# Fitting a nanobody to the helices of an Asgard SCP2 domain

How can a binder cover exposed hydrophobic side chains when charged groups lie right beside them? This site, on an SCP2 domain-containing protein from the Asgard group, is a largely helical surface where leucines, a methionine and a phenylalanine sit among lysine and arginine. Burying the nonpolar groups releases water favorably, whereas burying a charge without a partner is costly. All structures and binding outcomes described here were computed, not measured.

Target sequence: MTHDLLELMRERLAIGLEREATIDAIEGWERTAQLTLKEGPVYHFIVKDNTITLHEGPLDDADMRIQSDEETIRKLFLEEMSATAALFKRKLKVKGSTSDLMKLRHIF

Starting nanobody: EVQLVESGGGLVQPGRSLTLSCAASGFTSIIDYMGWYRQAPGKQRELVAAIRGSSTDYADSVKGRFTISRDNAKNSIYLQMNSLRPEDTALYYCAAVGSTVGLLYWGQGTQVTVSS

Folding the sequences together gives this model.
Amino acid sequence: MTHDLLELMRERLAIGLEREATIDAIEGWERTAQLTLKEGPVYHFIVKDNTITLHEGPLDDADMRIQSDEETIRKLFLEEMSATAALFKRKLKVKGSTSDLMKLRHIF
Amino acid sequence: EVQLVESGGGLVQPGRSLTLSCAASGFTSIIDYMGWYRQAPGKQRELVAAIRGSSTDYADSVKGRFTISRDNAKNSIYLQMNSLRPEDTALYYCAAVGSTVGLLYWGQGTQVTVSS
């Protein structure tokens, strides 16, 4: 059964947030990231209150910007491709401060 | 400061060989992916070869002619280019992604020109 991408991302984020390492990494961290897919959809993540929530639509003043395609994002959340492989193969682009980007790995 | 420094480019005749080198410095974590891209004039930058641990991957156009290798003690990778063709003429870039920072780093490039 094919998951809707939004549902898949929310489900996998919820699983990730059960990990102590993830909770420790985002403690006190308040940041936003916009995800733009080549196919057109735009989403944004809000990291606040020791959790990560996912929303439809753009966020003009997001702290970080992520560009990719649906196939790649699906593979990342299903752990079928590593973020480093996606970055190296230029299927994933990220922009933001170095310190913010170091913590971004906890979304993927 | 992260640096990738390529060397070994040059002008060679078709059918000859070259070895490119790339030395990495300034990474604070393990370098997960390293490899080579190339860009010919008027074309987009394309993947040539990648290495992660013992795993290697190559563009179809170079399979059987190019070999990537890695020396972890020197934080270096190499590209052995055999049976060079005029269409291999390009600026060759070293590229790397570390295990903790979500950035793709690039070297300055080294020119390879294959011509009679």
């Amino acid at each position: 059964m094919t998951h809707d991408l939004l549902e898949l991302m929310r489900e996998r984020l919820a699983i990730g947030l059960e990990r102590e390492a993830t909770i420790d990494a985002i403690e006190g961290w308040e940041r936003t990231a916009q995800l733009t897919l080549k196919e057109g959809p735009v989403y944004h993540f809000i990291v606040k209150d020791n959790t990560i929530t996912l929303h439809e639509g753009p966020l003009d003043d997001a702290d970080m910007r992520i560009q990719s395609d649906e196939e790649t994002i699906r593979k990342l959340f299903l752990e079928e491709m590593s973020a480093t492989a996606a970055l190296f193969k230029r299927k994933l682009k990220v922009k933001g401060s170095t310190s913010d980007l170091m913590k971004l790995r906890h979304i993927f | 400061e992260v640096q990738l420094v390529e060397s070994g480019g040059g002008l060679v005749q078709p059918g000859r060989s070259l070895t490119l080198s790339c030395a990495a410095s300034g990474f604070t974590s393990i370098i997960d992916y390293m490899g080579w891209y190339r860009q010919a004039p008027g074309k987009q930058r394309e993947l040539v070869a990648a290495i992660r641990g013992s795993s290697t991957d190559y563009a179809d156009s170079v399979k059987g002619r190019f070999t990537i290798s890695r020396d972890n003690a020197k934080n270096s990778i190499y590209l052995q280019m055999n049976s060079l063709r005029p269409e291999d003429t390009a600026l060759y870039y070293c590229a790397a992604v570390g295990s903790t920072v979500g950035l793709l780093y690039w070297g300055q490039g080294t020119q390879v020109t294959v011509s009679s």

Numbering runs sequentially along each chain, without an antibody scheme. In the starting model, target F88 was surrounded by binder Y33, Y37, L47, A50, A95, V97 and L104, drawn from the framework and all three binding loops (CDRs). Each trial mutated the parent sequence, meaning the best design at that point.

## 1. V97→T and L104→Q

Two CDR3 residues became polar: V97, which lay against target T84, L87 and F88, and L104, which touched target F88 and R90. With V97→T and L104→Q, the binder was predicted to bind far less strongly, and the pair was dropped. No reliable pose emerged. Lost hydrophobic burial was a plausible cause, though neither mutation could be blamed individually.

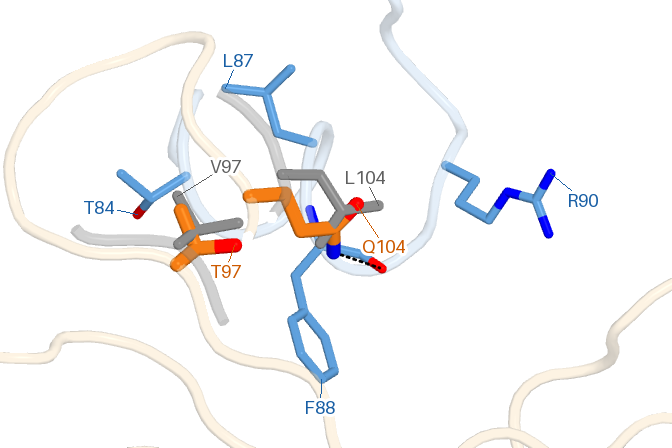
V97→T and L104→Q, with old side chains gray, new ones orange, and target T84, L87, F88 and R90 blue. Only one of the repeated predictions is pictured each time, with dashes for its possible hydrogen bonds; only those that persist from model to model count as bonds in the text.

## 2. M34→L and V97→I

Binder M34, in CDR1, only grazed target F88, while V97 met target T84, L87 and F88. The short version for M34→L with V97→I: likely worse binding, so the parent sequence stood. I97 kept its partners and L34 stayed peripheral, but binder L47, V101 and L103 lost contact with target F88, M102 and L101, respectively. Either mutation may have shifted how the binder sat.

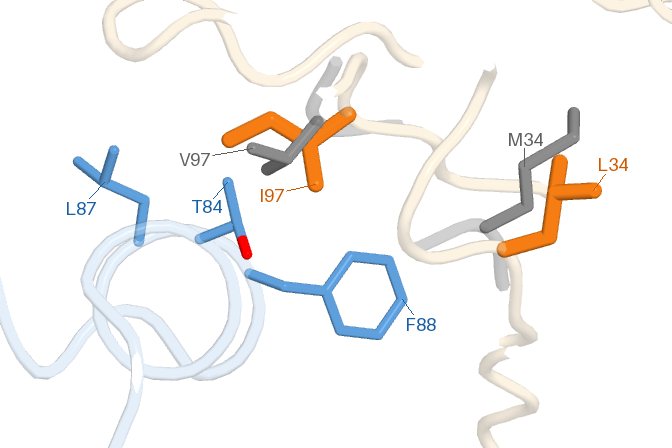
M34→L and V97→I beside target T84, L87 and F88.

## 3. V97→S

V97→S put a small hydroxyl side chain where valine had met target T84, L87 and F88. It yielded a binder expected to grip far less firmly than the parent sequence, and was discarded. The complex could not be modelled with confidence. Serine probably supplied too little nonpolar surface for this patch.

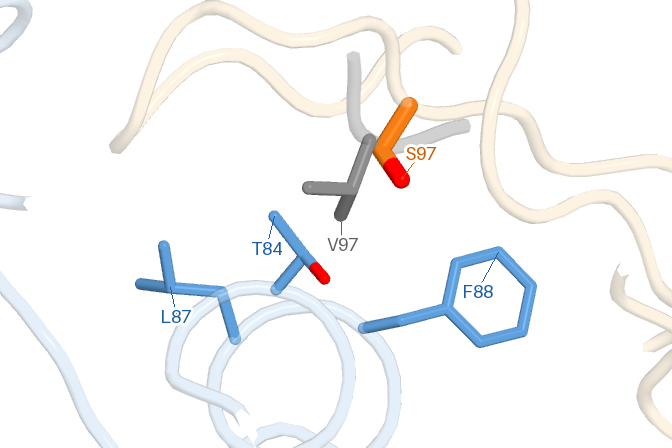
V97→S beside target T84, L87 and F88.

## 4. V97→Y

Consider V97→Y, which replaced the same valine, against target T84, L87 and F88, with an aromatic residue. Predicted affinity was sharply lowered, and valine stayed. Again there was no dependable pose. Taken with serine, this suggested a space that needed filling but could not hold a ring.

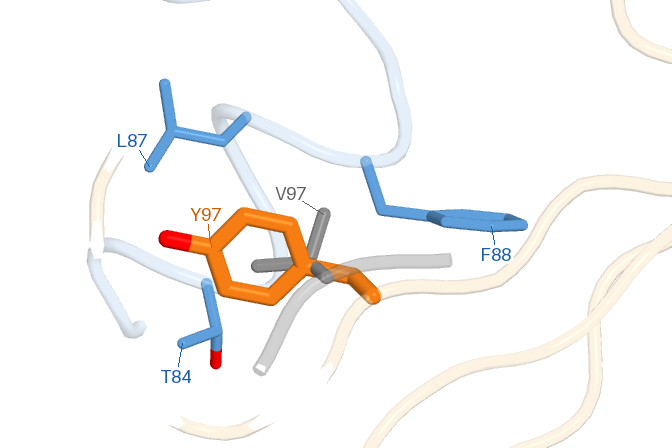
V97→Y with target T84, L87 and F88.

## 5. G35→V

Binder G35, in CDR1, had only marginal contact with target F88. Bottom line on G35→V: much poorer predicted binding, so glycine was retained. With no trustworthy pose, any explanation was tentative, but a branched side chain may have taken up room that the target's ring needed.

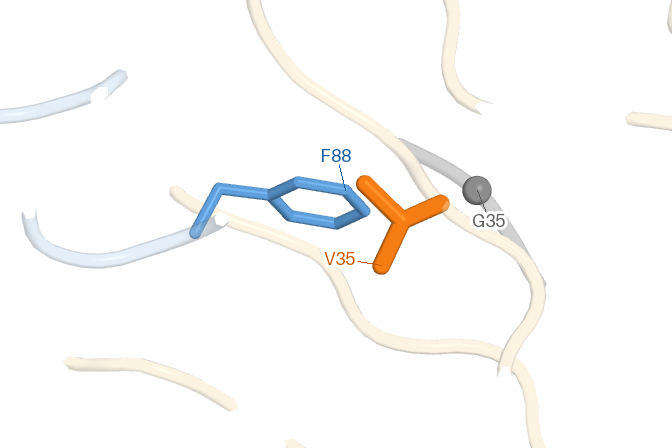
G35→V near target F88, with the variant laid onto the earlier design's pose.

## 6. L103→W

Binder L103, in CDR3, rested on target L101. With L103→W, the binder was predicted to bind about as strongly, and the parent sequence was unchanged. Tryptophan kept that contact, while binder V101 lost target M102. The position apparently had room for bulk without profiting from it.

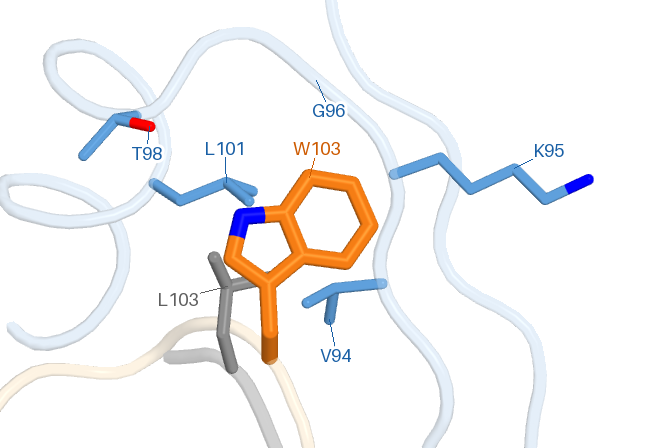
L103→W with target V94, K95, G96, T98 and L101.

## 7. G102→L

Binder G102, in CDR3, lay near target L87, V94 and L101 but scarcely reached them. The short version for G102→L: likely much better binding. This variant became the parent sequence.

The leucine packed against target A83, L87, L104 and R105, and its backbone hydrogen-bonded to the backbone of target L101. It probably filled a largely nonpolar hollow that glycine had left empty. Replacing a flexible glycine may also have reduced the cost of ordering the loop.

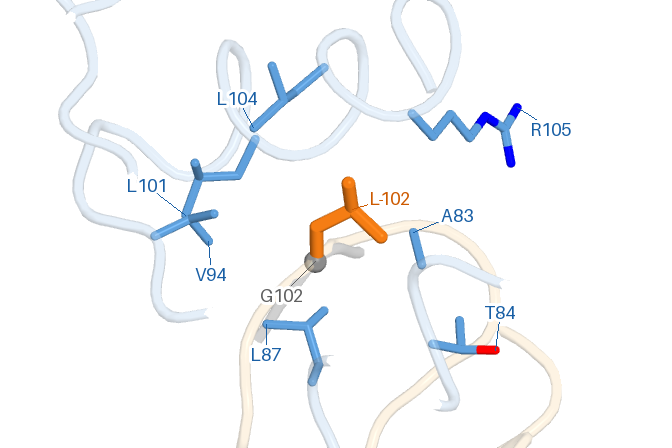
G102→L among target A83, T84, L87, V94, L101, L104 and R105.

## 8. L104→E

L104→E placed a charge where the binder's leucine now touched target F88. It yielded a binder modelled to grip far less firmly than the parent sequence, and was not kept. Glutamate formed a salt bridge with target R90, but its F88 contact disappeared, as did the backbone hydrogen bond from binder R45 to target R90. The ion pair probably could not repay those losses and the cost of stripping water from a carboxylate.

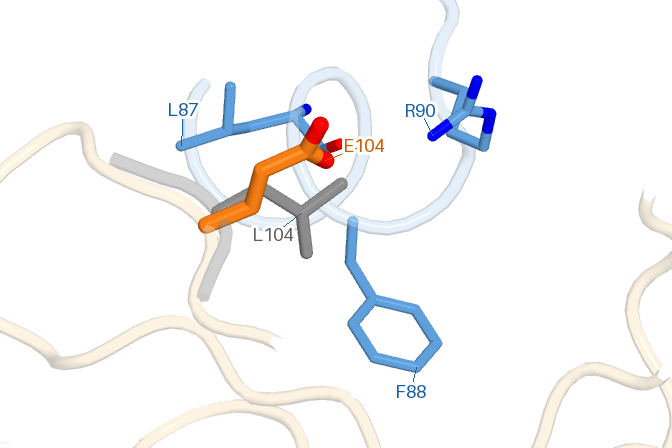
L104→E beside target L87, F88 and R90.

## 9. L104→M

Consider L104→M, which exchanged that leucine on target F88 for a flexible, unbranched hydrophobe. Predicted affinity was neither appreciably raised nor lowered, so leucine remained. Methionine reached target L87 and R90 as well as F88. Preserving nonpolar cover on the ring seemed to matter more than adding neighbors.

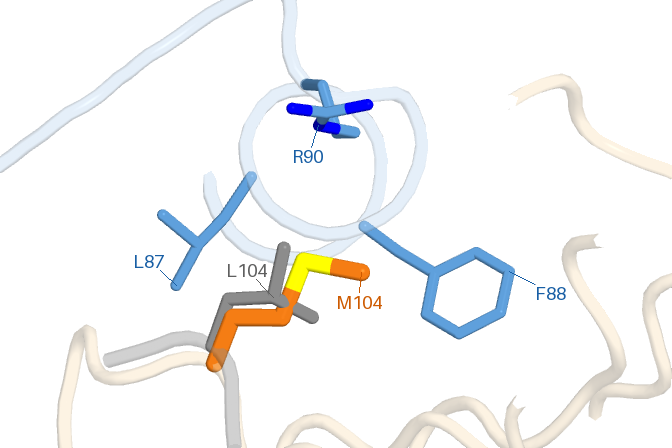
L104→M beside target L87, F88 and R90.

## 10. Y33→I and A96→Y

Binder Y33, in CDR1, covered target T84, A85 and F88, whereas A96, in CDR3, hardly met F88. Bottom line on Y33→I with A96→Y: much poorer computed binding, and neither was retained. I33 lost target T84, and Y96 gained no real contact. Binder L47 also parted from target F88, and binder L102 from target L87. Removing one ring or crowding the base of CDR3 with another could have been responsible.

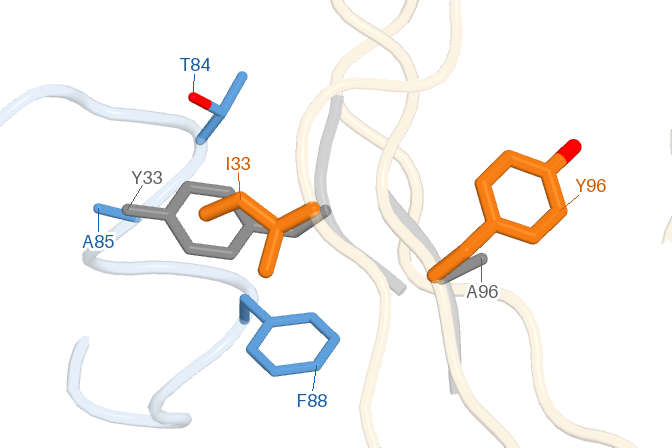
Y33→I and A96→Y with target T84, A85 and F88.

## 11. T100→R

Binder T100, in CDR3, merely brushed target L101, M102 and R105. With T100→R, the binder was expected to bind about as strongly, and threonine stayed. Arginine remained equally peripheral, probably leaving its charge in water, where it made little difference.

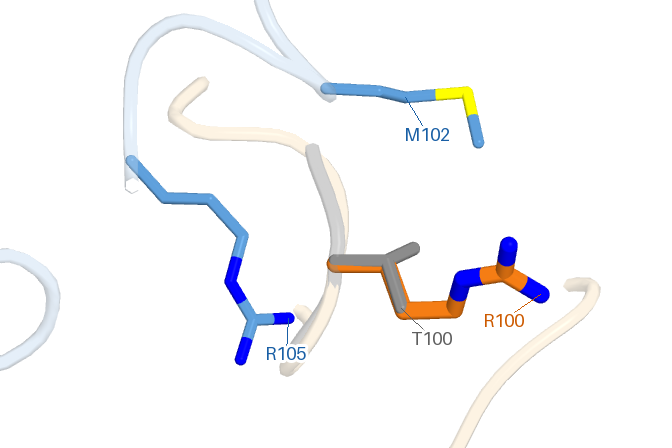
T100→R near target M102 and R105.

## 12. L103→I

This mutation moved the branch point of binder L103, which lay on target L101, closer to the backbone. The short version for L103→I: likely better binding, and it joined L102 in the parent sequence. Isoleucine kept its partner, while binder L104 gained target L87 and binder V101 lost target T98. The altered branching may have settled CDR3 more favorably, although the contacts alone did not explain the gain.

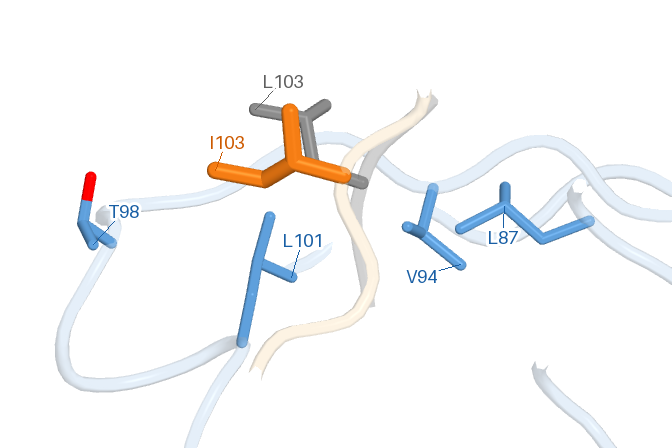
L103→I with target L87, V94, T98 and L101.

## 13. I103→P

I103→P replaced the new isoleucine on target L101 with a residue that constrains the backbone. It yielded a binder predicted to grip far less firmly than the parent sequence, and was set aside. Proline touched target V94 and L101, but binder S99 lost its backbone hydrogen bond to target R105. Binder V101 moved from target L101 and M102 to target L104 and R105, suggesting that proline had distorted the loop.

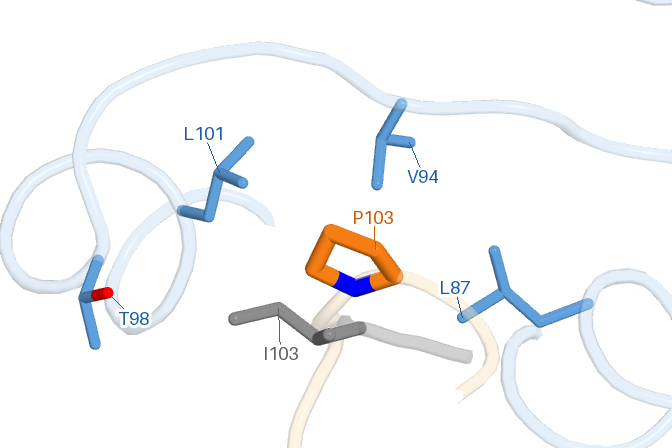
I103→P with target L87, V94, T98 and L101.

## 14. A96→E

Consider A96→E, which put an acid at a binder position that had only skimmed target F88. Computed affinity was greatly lowered, so alanine remained. Glutamate formed a salt bridge with target R105, but the binder adopted a different pose. The bridge therefore seemed to come at the expense of the original fit.

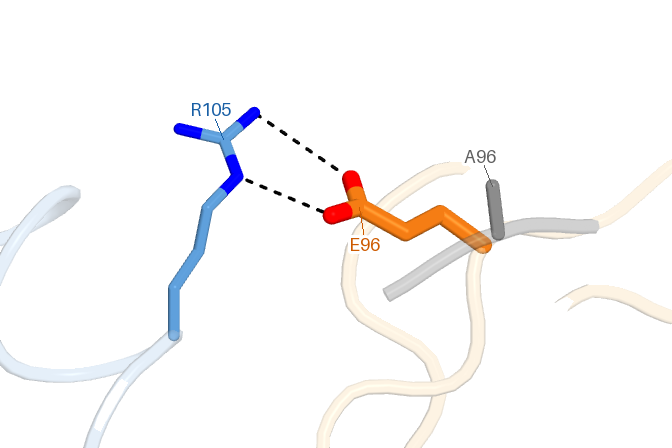
A96→E and target R105, with the old binder laid onto the new pose.

## 15. L104→W

By this point, binder L104 lay against target L87 and F88. Bottom line on L104→W: much poorer predicted binding, and leucine was kept. Tryptophan lost both partners and leaned on target R90, which binder W106 no longer touched. A salt bridge gained between binder D57 and target K89 did not compensate. The indole was probably too large for a space that suited leucine or methionine.

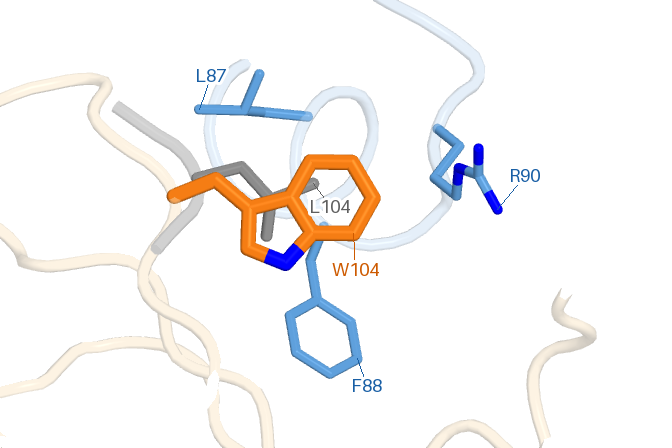
L104→W beside target L87, F88 and R90.

## 16. L102→H

Binder L102 contacted target A83, L87, L104 and R105 and shared a backbone hydrogen bond with target L101. With L102→H, the binder was predicted to bind less strongly, so the parent sequence stood. Histidine kept the other partners but lost A83 and the hydrogen bond. Its flat, polar ring likely matched the hollow less well than leucine.

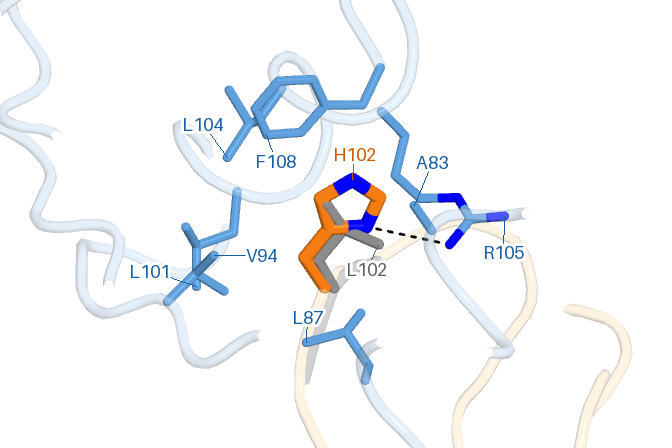
L102→H among target A83, L87, V94, L101, L104, R105 and F108.

## 17. D32→E and G98→L

Binder D32, in CDR1, hydrogen-bonded to target T84, which G98, in CDR3, scarcely touched. The short version for D32→E with G98→L: likely better binding, and both entered the parent sequence. E32 kept the hydrogen bond, packed against T84 and formed a salt bridge with target R105, while L98 stayed marginal. Glutamate's longer reach offered a plausible explanation, but an effect of leucine on loop shape could not be excluded.

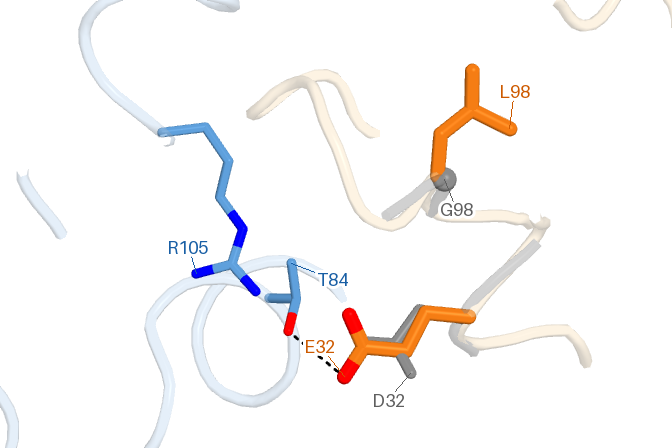
D32→E and G98→L with target T84 and R105.

## 18. Y33→F and L102→D

Y33→F removed a hydroxyl from the binder's ring on target T84, A85 and F88. L102→D replaced the leucine among target A83, L87, L104 and R105 with an acid. Together they yielded a binder expected to grip far less firmly, and were rejected.

F33 kept its contacts. D102 retained the backbone hydrogen bond and paired with target R105, but packed only against target L87, and binder E32 lost its own bridge to R105. Trading nonpolar burial for a competing charge was the likelier cause, though neither mutation was tested alone.

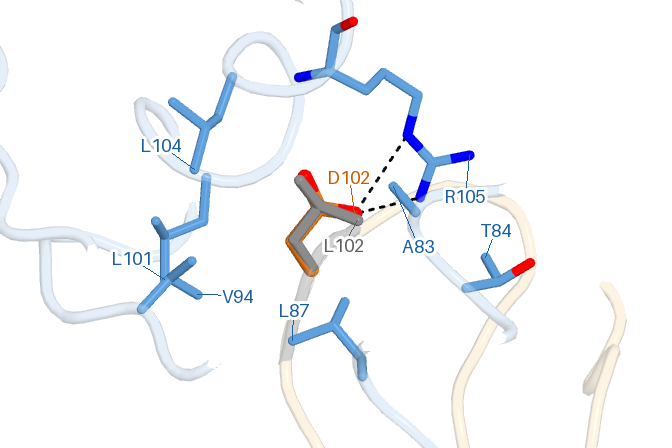
L102→D among target A83, T84, L87, V94, L101, L104 and R105.

## What this target wants from a binder

The best design, from trial 17, carried D32→E, G98→L, G102→L and L103→I. Its interface was modelled with confidence, and it was predicted to bind far better than the starting nanobody.

Final sequence: EVQLVESGGGLVQPGRSLTLSCAASGFTSIIEYMGWYRQAPGKQRELVAAIRGSSTDYADSVKGRFTISRDNAKNSIYLQMNSLRPEDTALYYCAAVLSTVLILYWGQGTQVTVSS

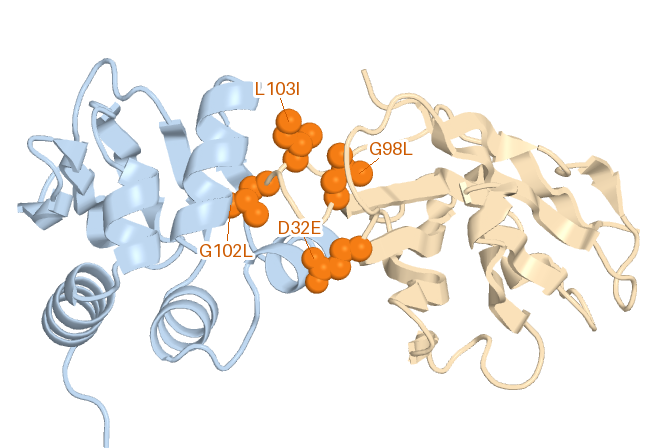
The final complex, with the target pale blue, the binder pale orange, and side chains that differ from the start as orange spheres.

The predictions favored a closely fitted nonpolar enclosure for target F88, built from binder Y33, Y37, L47, A50, A95, V97 and L104. Size mattered alongside hydrophobicity: the preferred binder residues were valine at 97, leucine or methionine at 104, and glycine at nearby 35. Framework residues Y37, R45 and W106 held target R90.

Further along the site, the predictions favored leucine at binder 102, reaching target A83, L87, L104 and R105, and isoleucine at binder 103 against target L101. Glutamate at binder 32, linking target T84 and R105, was favored in combination with leucine at 98. Binder position 100 tolerated arginine without benefit.

The predictions argued against serine or tyrosine at binder 97, polar residues at 102, proline at 103, tryptophan at 104, and glutamate at 96 or 104. Despite the target's arginines, a new salt bridge accompanied better predicted binding only when the hydrophobic packing stayed intact.